The target is a C_GCAxxG_C_C family protein from Betaproteobacteria.

Target sequence: MVDTEQIKASALDAQTRCYRKIHHDTWAFRDCLSGLLAQPGLSAETRLGVAYFGWVGALNSLRVGMAGAEETANEFLPQFRQLQKKLKVDDAMLCTSIEGDCTARTARMLQAEAALPKAPASQRPARARDVDGHQH

Starting binder, 72 residues: MKRTPEELIEAKRRILEGEPSPEEKDEIIEILREAIDYIVKRDPESEELHDRLSDYLLENFGPEALAKVFMS

Predicted starting complex, target first:
């Protein structure tokens, strides 16, 4: 039986650590979560919680039109779906575990996923997101 | 729909003591969620105000309440 409480705890912890980044710079939000995912020894449930927050946080950024939101969504969505398949949890179970009743949210997630361009984020000029970030 | 000063003081006391009713808590969270969305959409450079409102929500209502903003 998958541990949905661990998934919830992980998503809320990722939120606590990274929520401030989401309105400063969507790429900074992505980098904060990627740092959490880079830690060794994370359970699949913990990784799913982080990827879930990355995906729905990027959807929030898309809704308000923030730069970098599409790229961030494309980074976390595949990880989220892969982990869902591995753990055999569907959207409704996950969303309900973390937020309670989120039937409308689940429908929005599917619509956003279908509308999300699959084109890669290689449109950034220069090597902006390397060690230096975007060059000055 | 104006509230008396006594009603506002009591509402503030309940919120600060962590004892708002479920209905009051949901109303405050929704107001905060709407304010945060408005600030981000209209003035994305107001990062300080966004952080202050989000910090307040987390500190006084917990991470589940904050999730209604960022995971809703």
């Amino acid at each position: 039986m998958v541990d949905t409480e661990q998934i919830k705890a992980s998503a809320l912890d990722a939120q606590t650590r990274c929520y401030r980044k989401i309105h400063h710079d969507t790429w900074a939000f992505r980098d904060c979560l990627s740092g959490l995912l880079a830690q060794p020894g994370l359970s699949a449930e913990t990784r799913l919680g982080v990827a879930y927050f990355g995906w729905v946080g990027a959807l929030n950024s898309l809704r308000v039109g923030m730069a970098g939101a599409e790229e961030t969504a494309n980074e976390f969505l595949p990880q989220f779906r892969q982990l869902q398949k591995k753990l055999k949890v569907d959207d409704a179970m996950l969303c309900t575990s973390i937020e309670g009743d989120c039937t409308a949210r689940t429908a929005r997630m599917l619509q956003a996923e279908a509308a999300l361009p699959k084109a890669p984020a290689s449109q950034r000029p220069a090597r902006a997101r390397d060690v230096d970030g975007h060059q000055h | 729909m104006k509230r008396t000063p006594e009603e506002l003081i009591e509402a503030k006391r309940r919120i600060l003591e962590g004892e708002p009713s479920p209905e009051e808590k949901d109303e405050i969270i929704e107001i905060l969620r709407e304010a945060i969305d408005y600030i981000v959409k209209r003035d994305p450079e107001s990062e300080e105000l966004h952080d202050r409102l989000s910090d307040y929500l987390l500190e006084n209502f917990g991470p589940e309440a904050l999730a209604k903003v960022f995971m809703s």

Everything said here about structure and binding is what a prediction model computes, not something measured, and real binding may differ.

How does P63Y/F70T affect this binder compared with the incumbent, which for now is the starting design? Both residues sit on the binder's last helix. P63 packs against the target's L12 and makes a backbone H-bond to its Q15, while F70 lies among the target's Y19, I22, H23 and F53. The double edit probably underperforms, and the incumbent stays. The model can't place the variant reliably, so no new contacts can be read. Threonine is much smaller than phenylalanine and has no ring, which may cost packing, but the two edits aren't separated here.

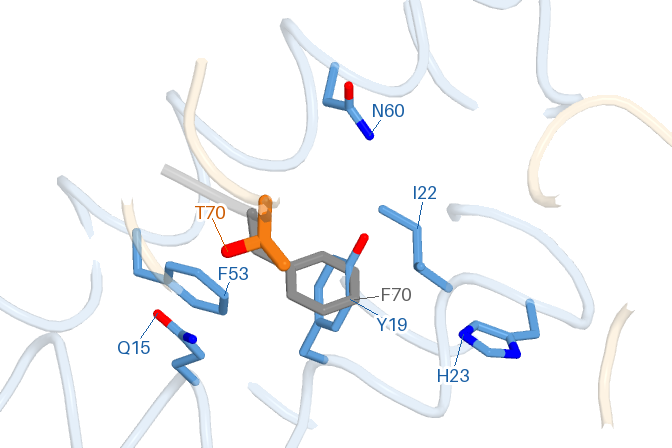
Close-up of F70T near the target's Y19, I22, H23 and F53, with the old side chain gray, the new one orange and the target's residues blue. Throughout, dashed lines are the polar contacts of just the one model drawn; some don't hold up in repeat predictions, and the text doesn't count them.

Would the I39G variant be a stronger or a weaker candidate for binding the target? I39 is on the binder's third helix and has no steady contact with the target. Stronger, it seems, and by a wide predicted margin, so I39G becomes the incumbent. G39 itself only grazes the target's V64. Elsewhere, the binder's I36 now packs on the target's H23, while F70 loses its contact with F53. These small exchanges don't explain so large a gain, and the reason stays open.

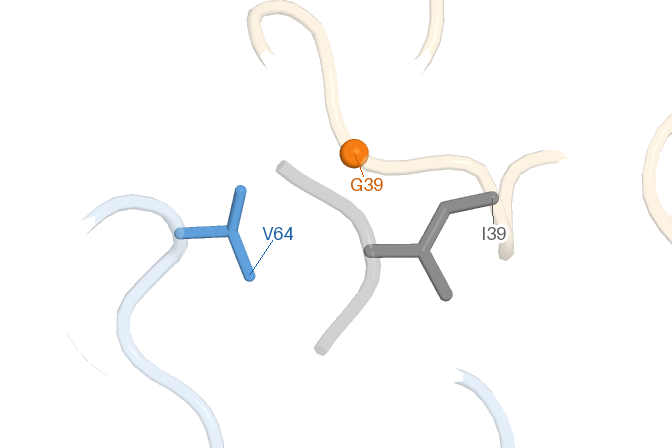
Close-up of I39G beside the target's V64, with the old binder laid onto the new pose.

I'm tempted to drop K41R/H50K/F70M/M71S from the panel. Would that mean missing a better binder? K41 touches nothing steadily. H50 packs on and H-bonds to the target's H23, F70 packs on Y19, I22 and H23, and M71 reaches A11, L12, Q15, Y52, F53 and V56, with a backbone H-bond to R105. No, drop it; predicted binding declines sharply, and the incumbent stays. The interface can't be modelled with any confidence. Serine is too short and polar to replace methionine's broad nonpolar contact, a likely factor among four edits.

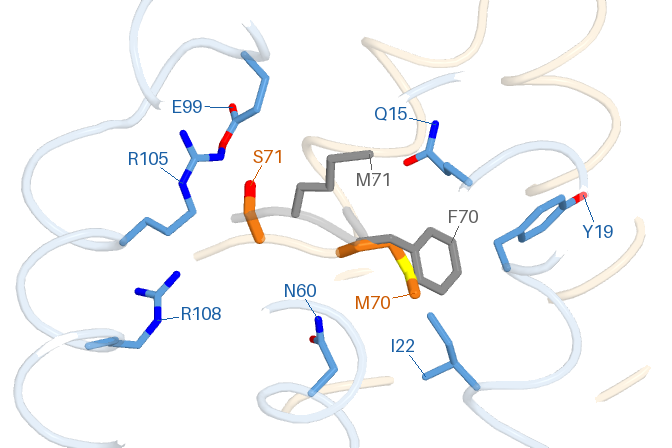
Close-up of M71S and F70M near the target's Y19, I22 and R105, with the variant laid onto the earlier design's pose.

Is the D37E/P63L/L66A/M71L variant a weaker or stronger partner for the target? D37, in a loop, forms a salt bridge with the target's R63. P63 touches L12 and Q15, L66 packs on Q15 and Y19, and M71 fills the same broad nonpolar site as before. Weaker, it appears, and by a lot in the model's estimate; the incumbent is unchanged. The prediction offers no trustworthy arrangement to compare. L66A removes nonpolar bulk, which may hurt, but the edits at the other three positions could matter just as much.

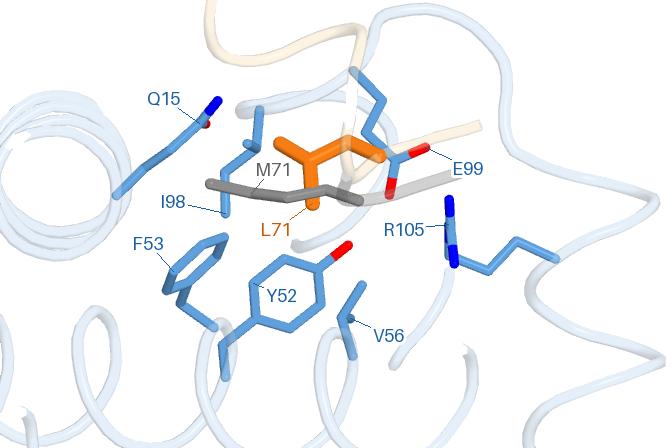
Close-up of M71L near the target's Y52, F53, V56 and R105.

How does V40I/D51H compare with the incumbent? V40, on the third helix, has no steady contact, and D51, on the fourth, packs on and H-bonds to the target's H24. The pair probably underperforms, so the incumbent holds. I40 makes only a slight contact with V64, and H51 moves its packing and H-bond from H24 to H23. F70 regains F53 but loses H23, and the binder's I36 and E47 lose their histidine contacts too. Those losses may outweigh the gains, though neither edit is tested alone.

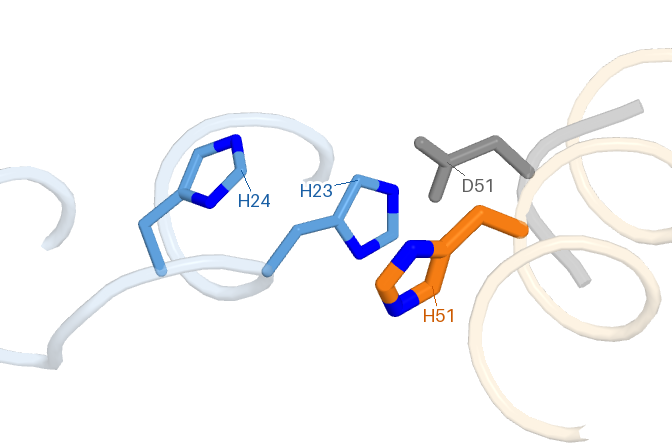
Close-up of D51H beside the target's H23 and H24.

Would the R42K variant be a stronger or a weaker candidate? R42 is on the third helix and makes no steady contact with the target. Neither; it seems equivalent in the prediction, and the incumbent is kept. K42 makes no steady contact either. Swapping one positive side chain for another away from the interface plausibly changes little.

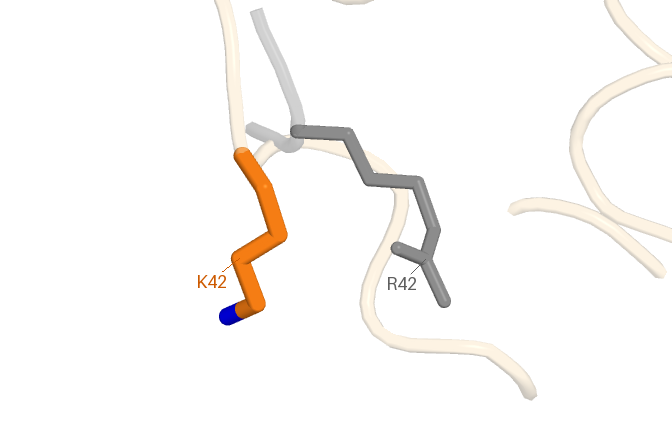
Close-up of R42K, with no target residue close enough to be drawn.

Suppose K41S/E47R/K68S/M71P is struck from the panel. Does a better binder go with it? K41 has no steady contact, E47 packs on the target's H24, K68 comes only marginally near E99, and M71 holds its wide nonpolar site plus the backbone H-bond to R105. No, drop it; binding is predicted to decline, and the incumbent remains. R47 still packs on H24, but P71 keeps only the backbone H-bond. F70 gains F53 and a backbone H-bond to R105, yet loses Y19 and H23. The lost methionine packing is a likely cause, though not an isolated one.

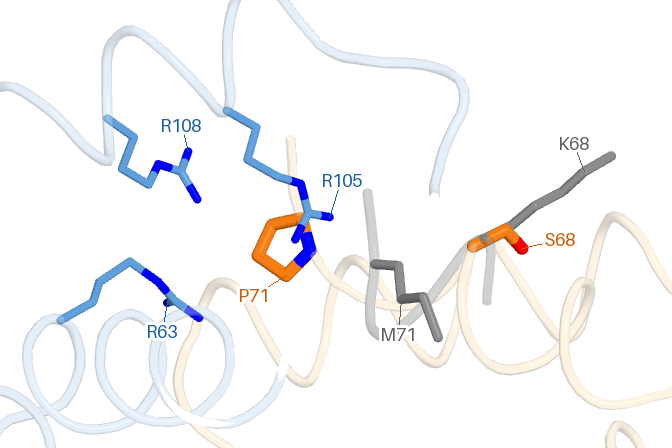
Close-up of M71P and K68S near the target's R63, R105 and R108, with the old binder laid onto the new pose.

Is the K41G/E64L variant a weaker or stronger partner? K41 again touches nothing steadily, while E64, on the last helix, forms a salt bridge with the target's K8 and packs on L12. Weaker, it appears from the prediction, so the incumbent stays. L64 still packs on both K8 and L12, but a leucine has no charge to pair with the lysine. That loss may explain the drop, although glycine at 41 could also contribute.

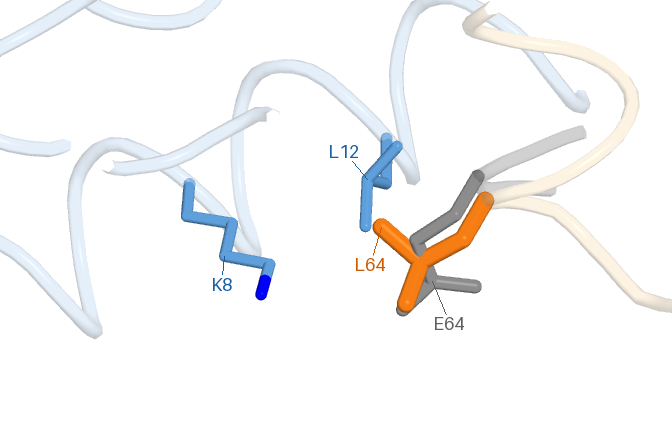
Close-up of E64L beside the target's K8 and L12.

How does K41S/D55I/E64G/F70M fare beside the incumbent? K41 is without steady contacts. D55 H-bonds to the target's Y19 and forms a salt bridge with R20, E64 pairs with K8, and F70 packs on Y19, I22 and H23. The variant probably underperforms badly, and the incumbent is not replaced. No dependable contacts emerge from the model. Removing two acids that face basic target residues is a plausible part of the trouble, but the four edits can't be told apart.

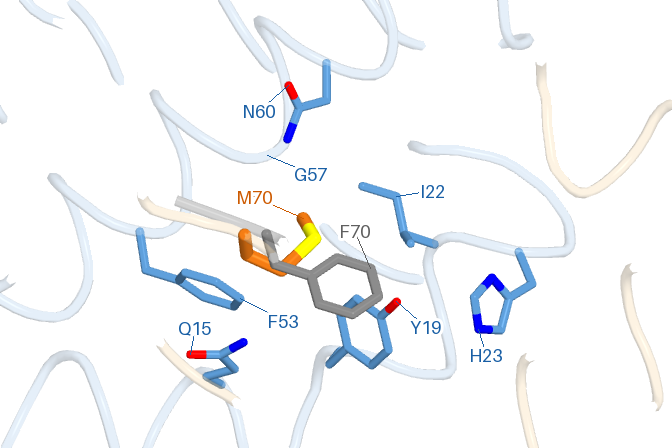
Close-up of F70M near the target's Y19, I22, H23 and F53.

Would I36L make a stronger or a weaker candidate? I36 sits in the loop before the third helix and packs on the target's H23. Neither; the two are predicted to be about equal, and the incumbent stays. L36 has only light contact with H23 and V64. The two side chains are similar in size and equally nonpolar, which fits the even result.

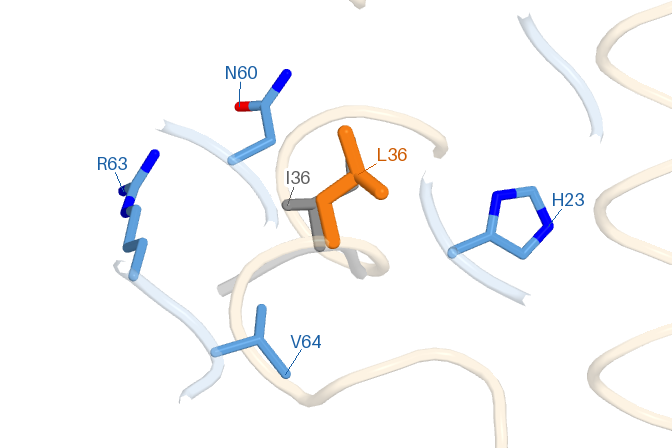
Close-up of I36L near the target's H23, N60, R63 and V64.

I'm tempted to leave out S72R. Would a better binder be missed? S72 is the binder's final residue, and its backbone H-bonds to the target's R108. No, it is expected to bind about the same, and the incumbent is kept. R72 loses that H-bond and brings its positive charge close to the target's R63. Like charges repel, yet the prediction shows no clear penalty, perhaps because the chain end matters little.

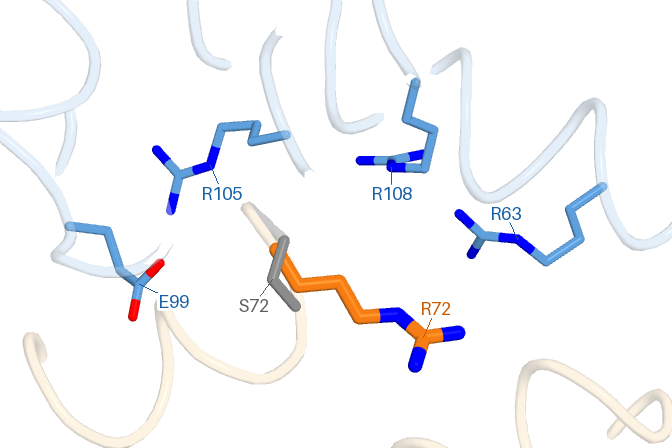
Close-up of S72R near the target's R63, E99, R105 and R108.

Is the H50A/A67T variant a weaker or stronger partner for the target? H50 packs on and H-bonds to the target's H23, and A67 makes a backbone H-bond to Q15. Weaker, it appears in the model, and the incumbent stands. A50 still packs on H23 but loses the H-bond, since alanine has no polar side chain to offer. T67 keeps its backbone H-bond. I36 gains N60, while M71 loses L12. The missing H-bond may matter, but threonine's share is unknown.

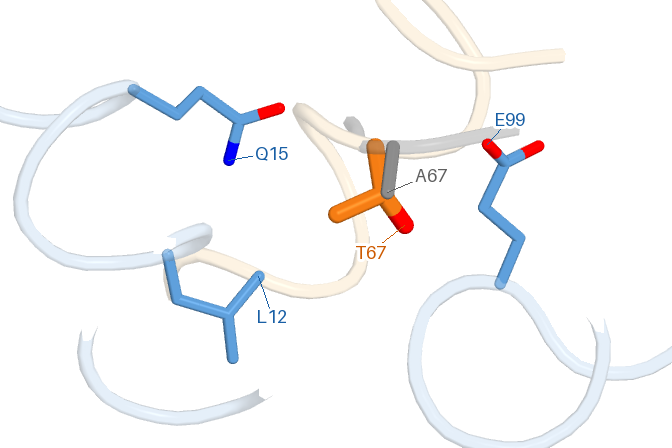
Close-up of A67T near the target's L12, Q15 and E99.

How does F70R, on its own, affect the binder? F70 packs on the target's Y19, I22 and H23. The edit probably underperforms the incumbent, which stays. R70 keeps only I22. I36 trades H23 for N60, D51 picks up an H-bond to H23, and M71 loses L12. As this is a single edit, the predicted loss belongs to position 70: a charged side chain seems a poor substitute for an aromatic one here.

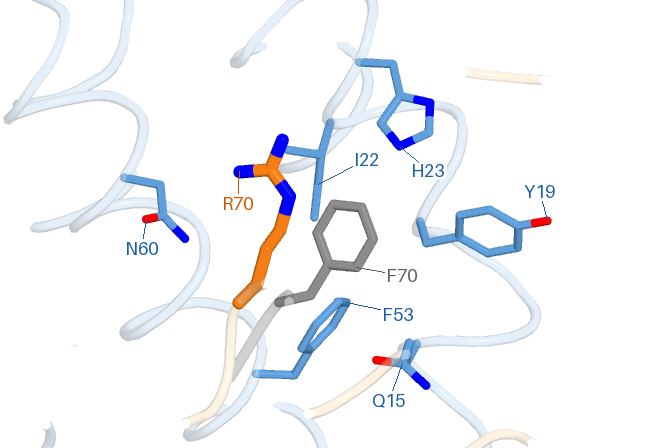
Close-up of F70R near the target's Y19, I22, H23 and F53.

Would H50S/D55W/L58N/F70Y be a stronger or a weaker candidate? H50 packs on and H-bonds to H23, D55 H-bonds to Y19 and pairs with R20, L58 packs on Y19, and F70 keeps its three contacts. Weaker, it seems from the prediction, so the incumbent holds. Y70 retains all three and adds an H-bond to H23. In contrast, S50, W55 and N58 make only slight contact with H23, Y19 and T16 respectively. Losing D55's charge pairing with R20 may contribute, though the fourth-helix edits aren't separated.

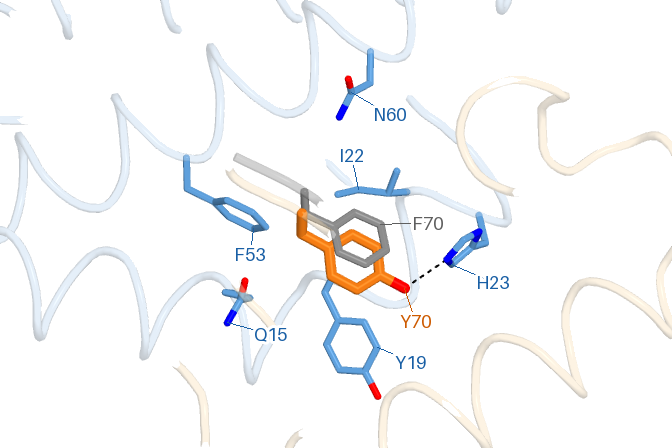
Close-up of F70Y near the target's Y19, I22, H23 and F53.

Could F70Y/S72A be left off the panel without losing a better binder? F70 packs on Y19, I22 and H23, and S72 makes its backbone H-bond to R108. Yes, it can go; it is predicted to bind about the same, and the incumbent stays. Y70 keeps all three contacts, and A72 lightly touches E99, R105 and R108, while L58 loses Y19. Tyrosine is still aromatic, which probably explains why it is tolerated.

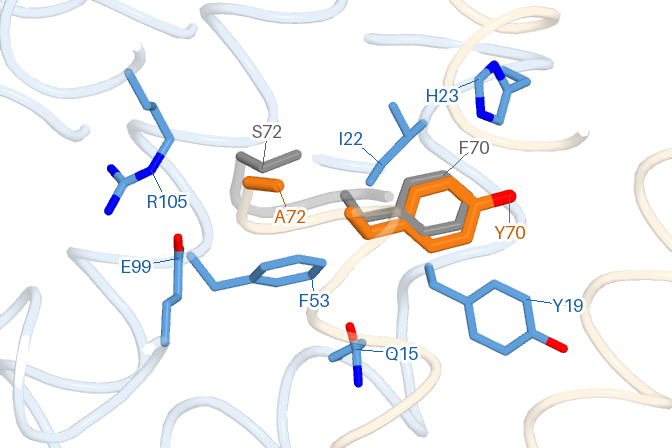
Close-up of F70Y and S72A near the target's Y19, I22, H23 and R105.

Is the K41L/R42K/E47F/L58F variant a weaker or stronger partner? K41 and R42 have no steady contacts, E47 packs on the target's H24, and L58 packs on Y19. Stronger, it appears in the prediction, and all four edits carry forward as the new incumbent. L41 now packs on H23 and V64, F47 on H23 and H24, and F58 on T16. I36 also gains N60 and R63, with a backbone H-bond to R63, though D37's salt bridge with R63 is lost. The added nonpolar surface likely helps. R42K is neutral in its own earlier round, so it is an unlikely source, but the other three share the credit.

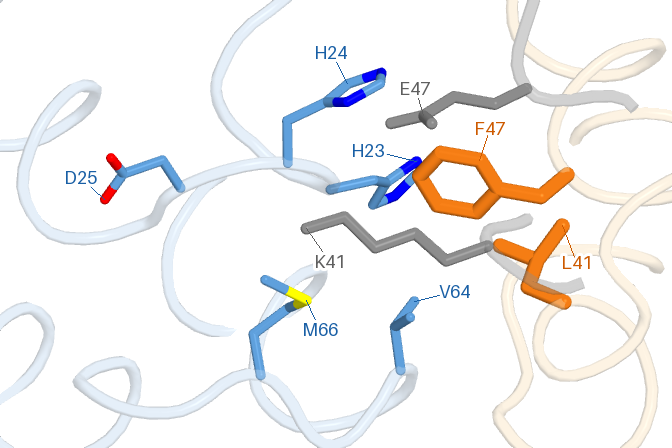
Close-up of E47F and K41L near the target's H23, H24, V64 and M66.

How does Y38M/F58D/L66N/A67H compare with this new incumbent? Y38 packs on the target's V64 and shares a backbone-to-backbone H-bond with R63. F58 packs on T16, L66 on Q15 and Y19, and A67 makes its backbone H-bond to Q15. The variant probably underperforms by a wide margin, and the incumbent stays. The model settles on no reliable interface. Putting polar side chains at 58 and 66 sacrifices nonpolar packing, a reasonable suspicion that the grouped edits can't confirm.

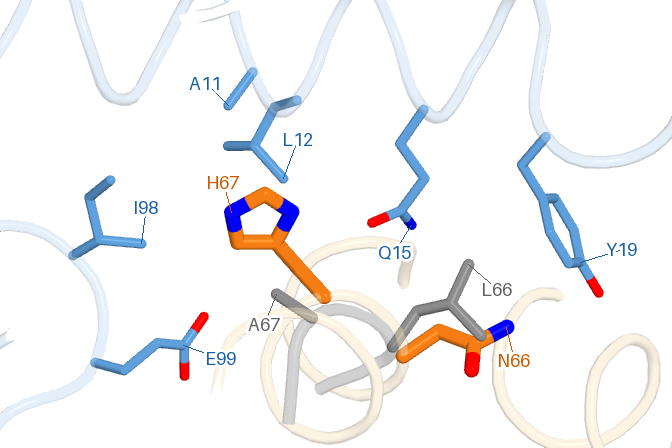
Close-up of A67H and L66N near the target's L12, Q15, Y19 and E99.

Would I36L/D51A be a stronger or a weaker candidate? I36 now packs on H23, N60 and R63, with a backbone H-bond to R63, and D51 packs on and H-bonds to H24. Stronger, it seems from the prediction, so both edits carry forward into a new incumbent. L36 keeps N60, R63 and the backbone H-bond, and swaps H23 for V64. A51 packs on H23. F47 gains M66, F58 gains Y19, and E59 forms a salt bridge with R20, while L41 and F70 lose H23 and F47 loses H24. I36L is neutral alone in an earlier background, which hints that D51A matters, but the pair isn't separated here.

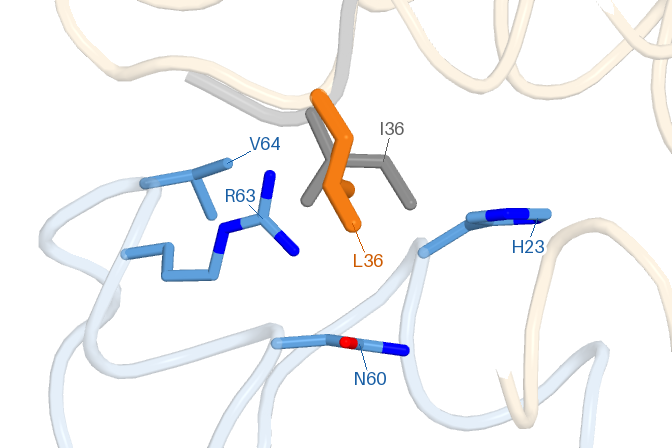
Close-up of I36L near the target's H23, N60, R63 and V64.

I'm tempted to drop L41M/F58Y/E59P/A67N. Would that mean missing a better binder? L41 packs on V64, F58 on T16, Y19 and R20, E59 pairs with R20, and A67 makes its backbone H-bond to Q15. No, drop it; predicted binding falls steeply, and the incumbent stays. No contact in the variant can be read with confidence. Proline tends to disrupt a helix and can't replace glutamate's charge, so E59P is a plausible contributor, though not a proven one.

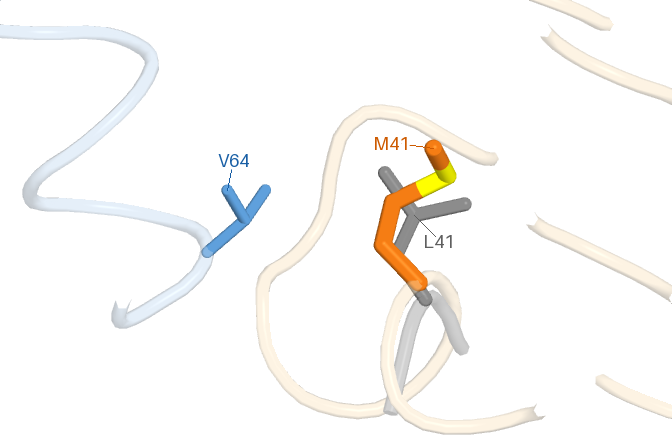
Close-up of L41M beside the target's V64, with the variant laid onto the earlier design's pose.

Which design is the overall best, then? It is the incumbent carrying I36L, I39G, K41L, R42K, E47F, D51A and L58F, predicted to be far better than the starting binder.

Final binder: MKRTPEELIEAKRRILEGEPSPEEKDEIIEILREALDYGVLKDPESFELHARLSDYLFENFGPEALAKVFMS

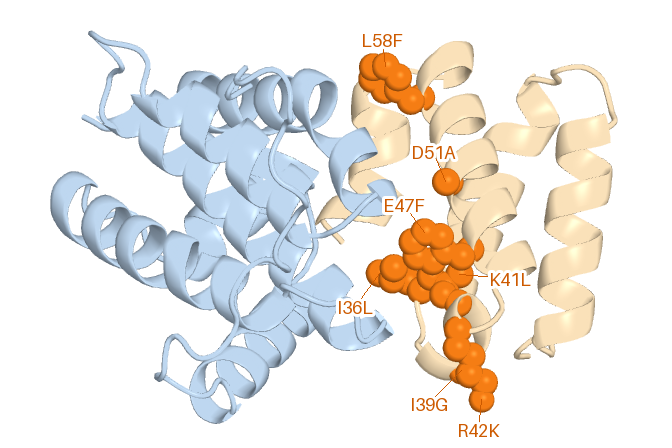
The whole final complex, with the target pale blue, the binder pale orange and the side chains that differ from the start shown as orange spheres.

So what does this target want from a binder? The predictions favor a nonpolar last helix. Position 70 wants an aromatic: arginine alone does worse, while tyrosine is tolerated alongside S72A. Position 71 suits methionine, which reaches A11, Y52, F53 and V56; serine, leucine and proline all appear in losing groups. L66 is best kept for its packing on Q15 and Y19.

Around the target's H23, V64 and M66, the predictions favor leucine at 36 and 41, phenylalanine at 47 and alanine at 51, though these arrive in groups. Phenylalanine at 58 also belongs to a winning group, while aspartate, asparagine and tyrosine there appear only in losing ones. Glycine at 39 brings a large predicted gain that the contacts don't explain.

Acids suit the places facing the target's R20: D55 and E59 both pair with it in the final model. Keeping E64 also looks prudent, since both groups that replace it do worse. P63 and A67 hold backbone H-bonds to Q15, and every group that changes either one loses, so they are safer left alone. Positions 42 and 72 look more forgiving. What the predictions advise against is charge in the aromatic site at 70, and, more tentatively, proline at 59 or 71 and the loss of acids near R20.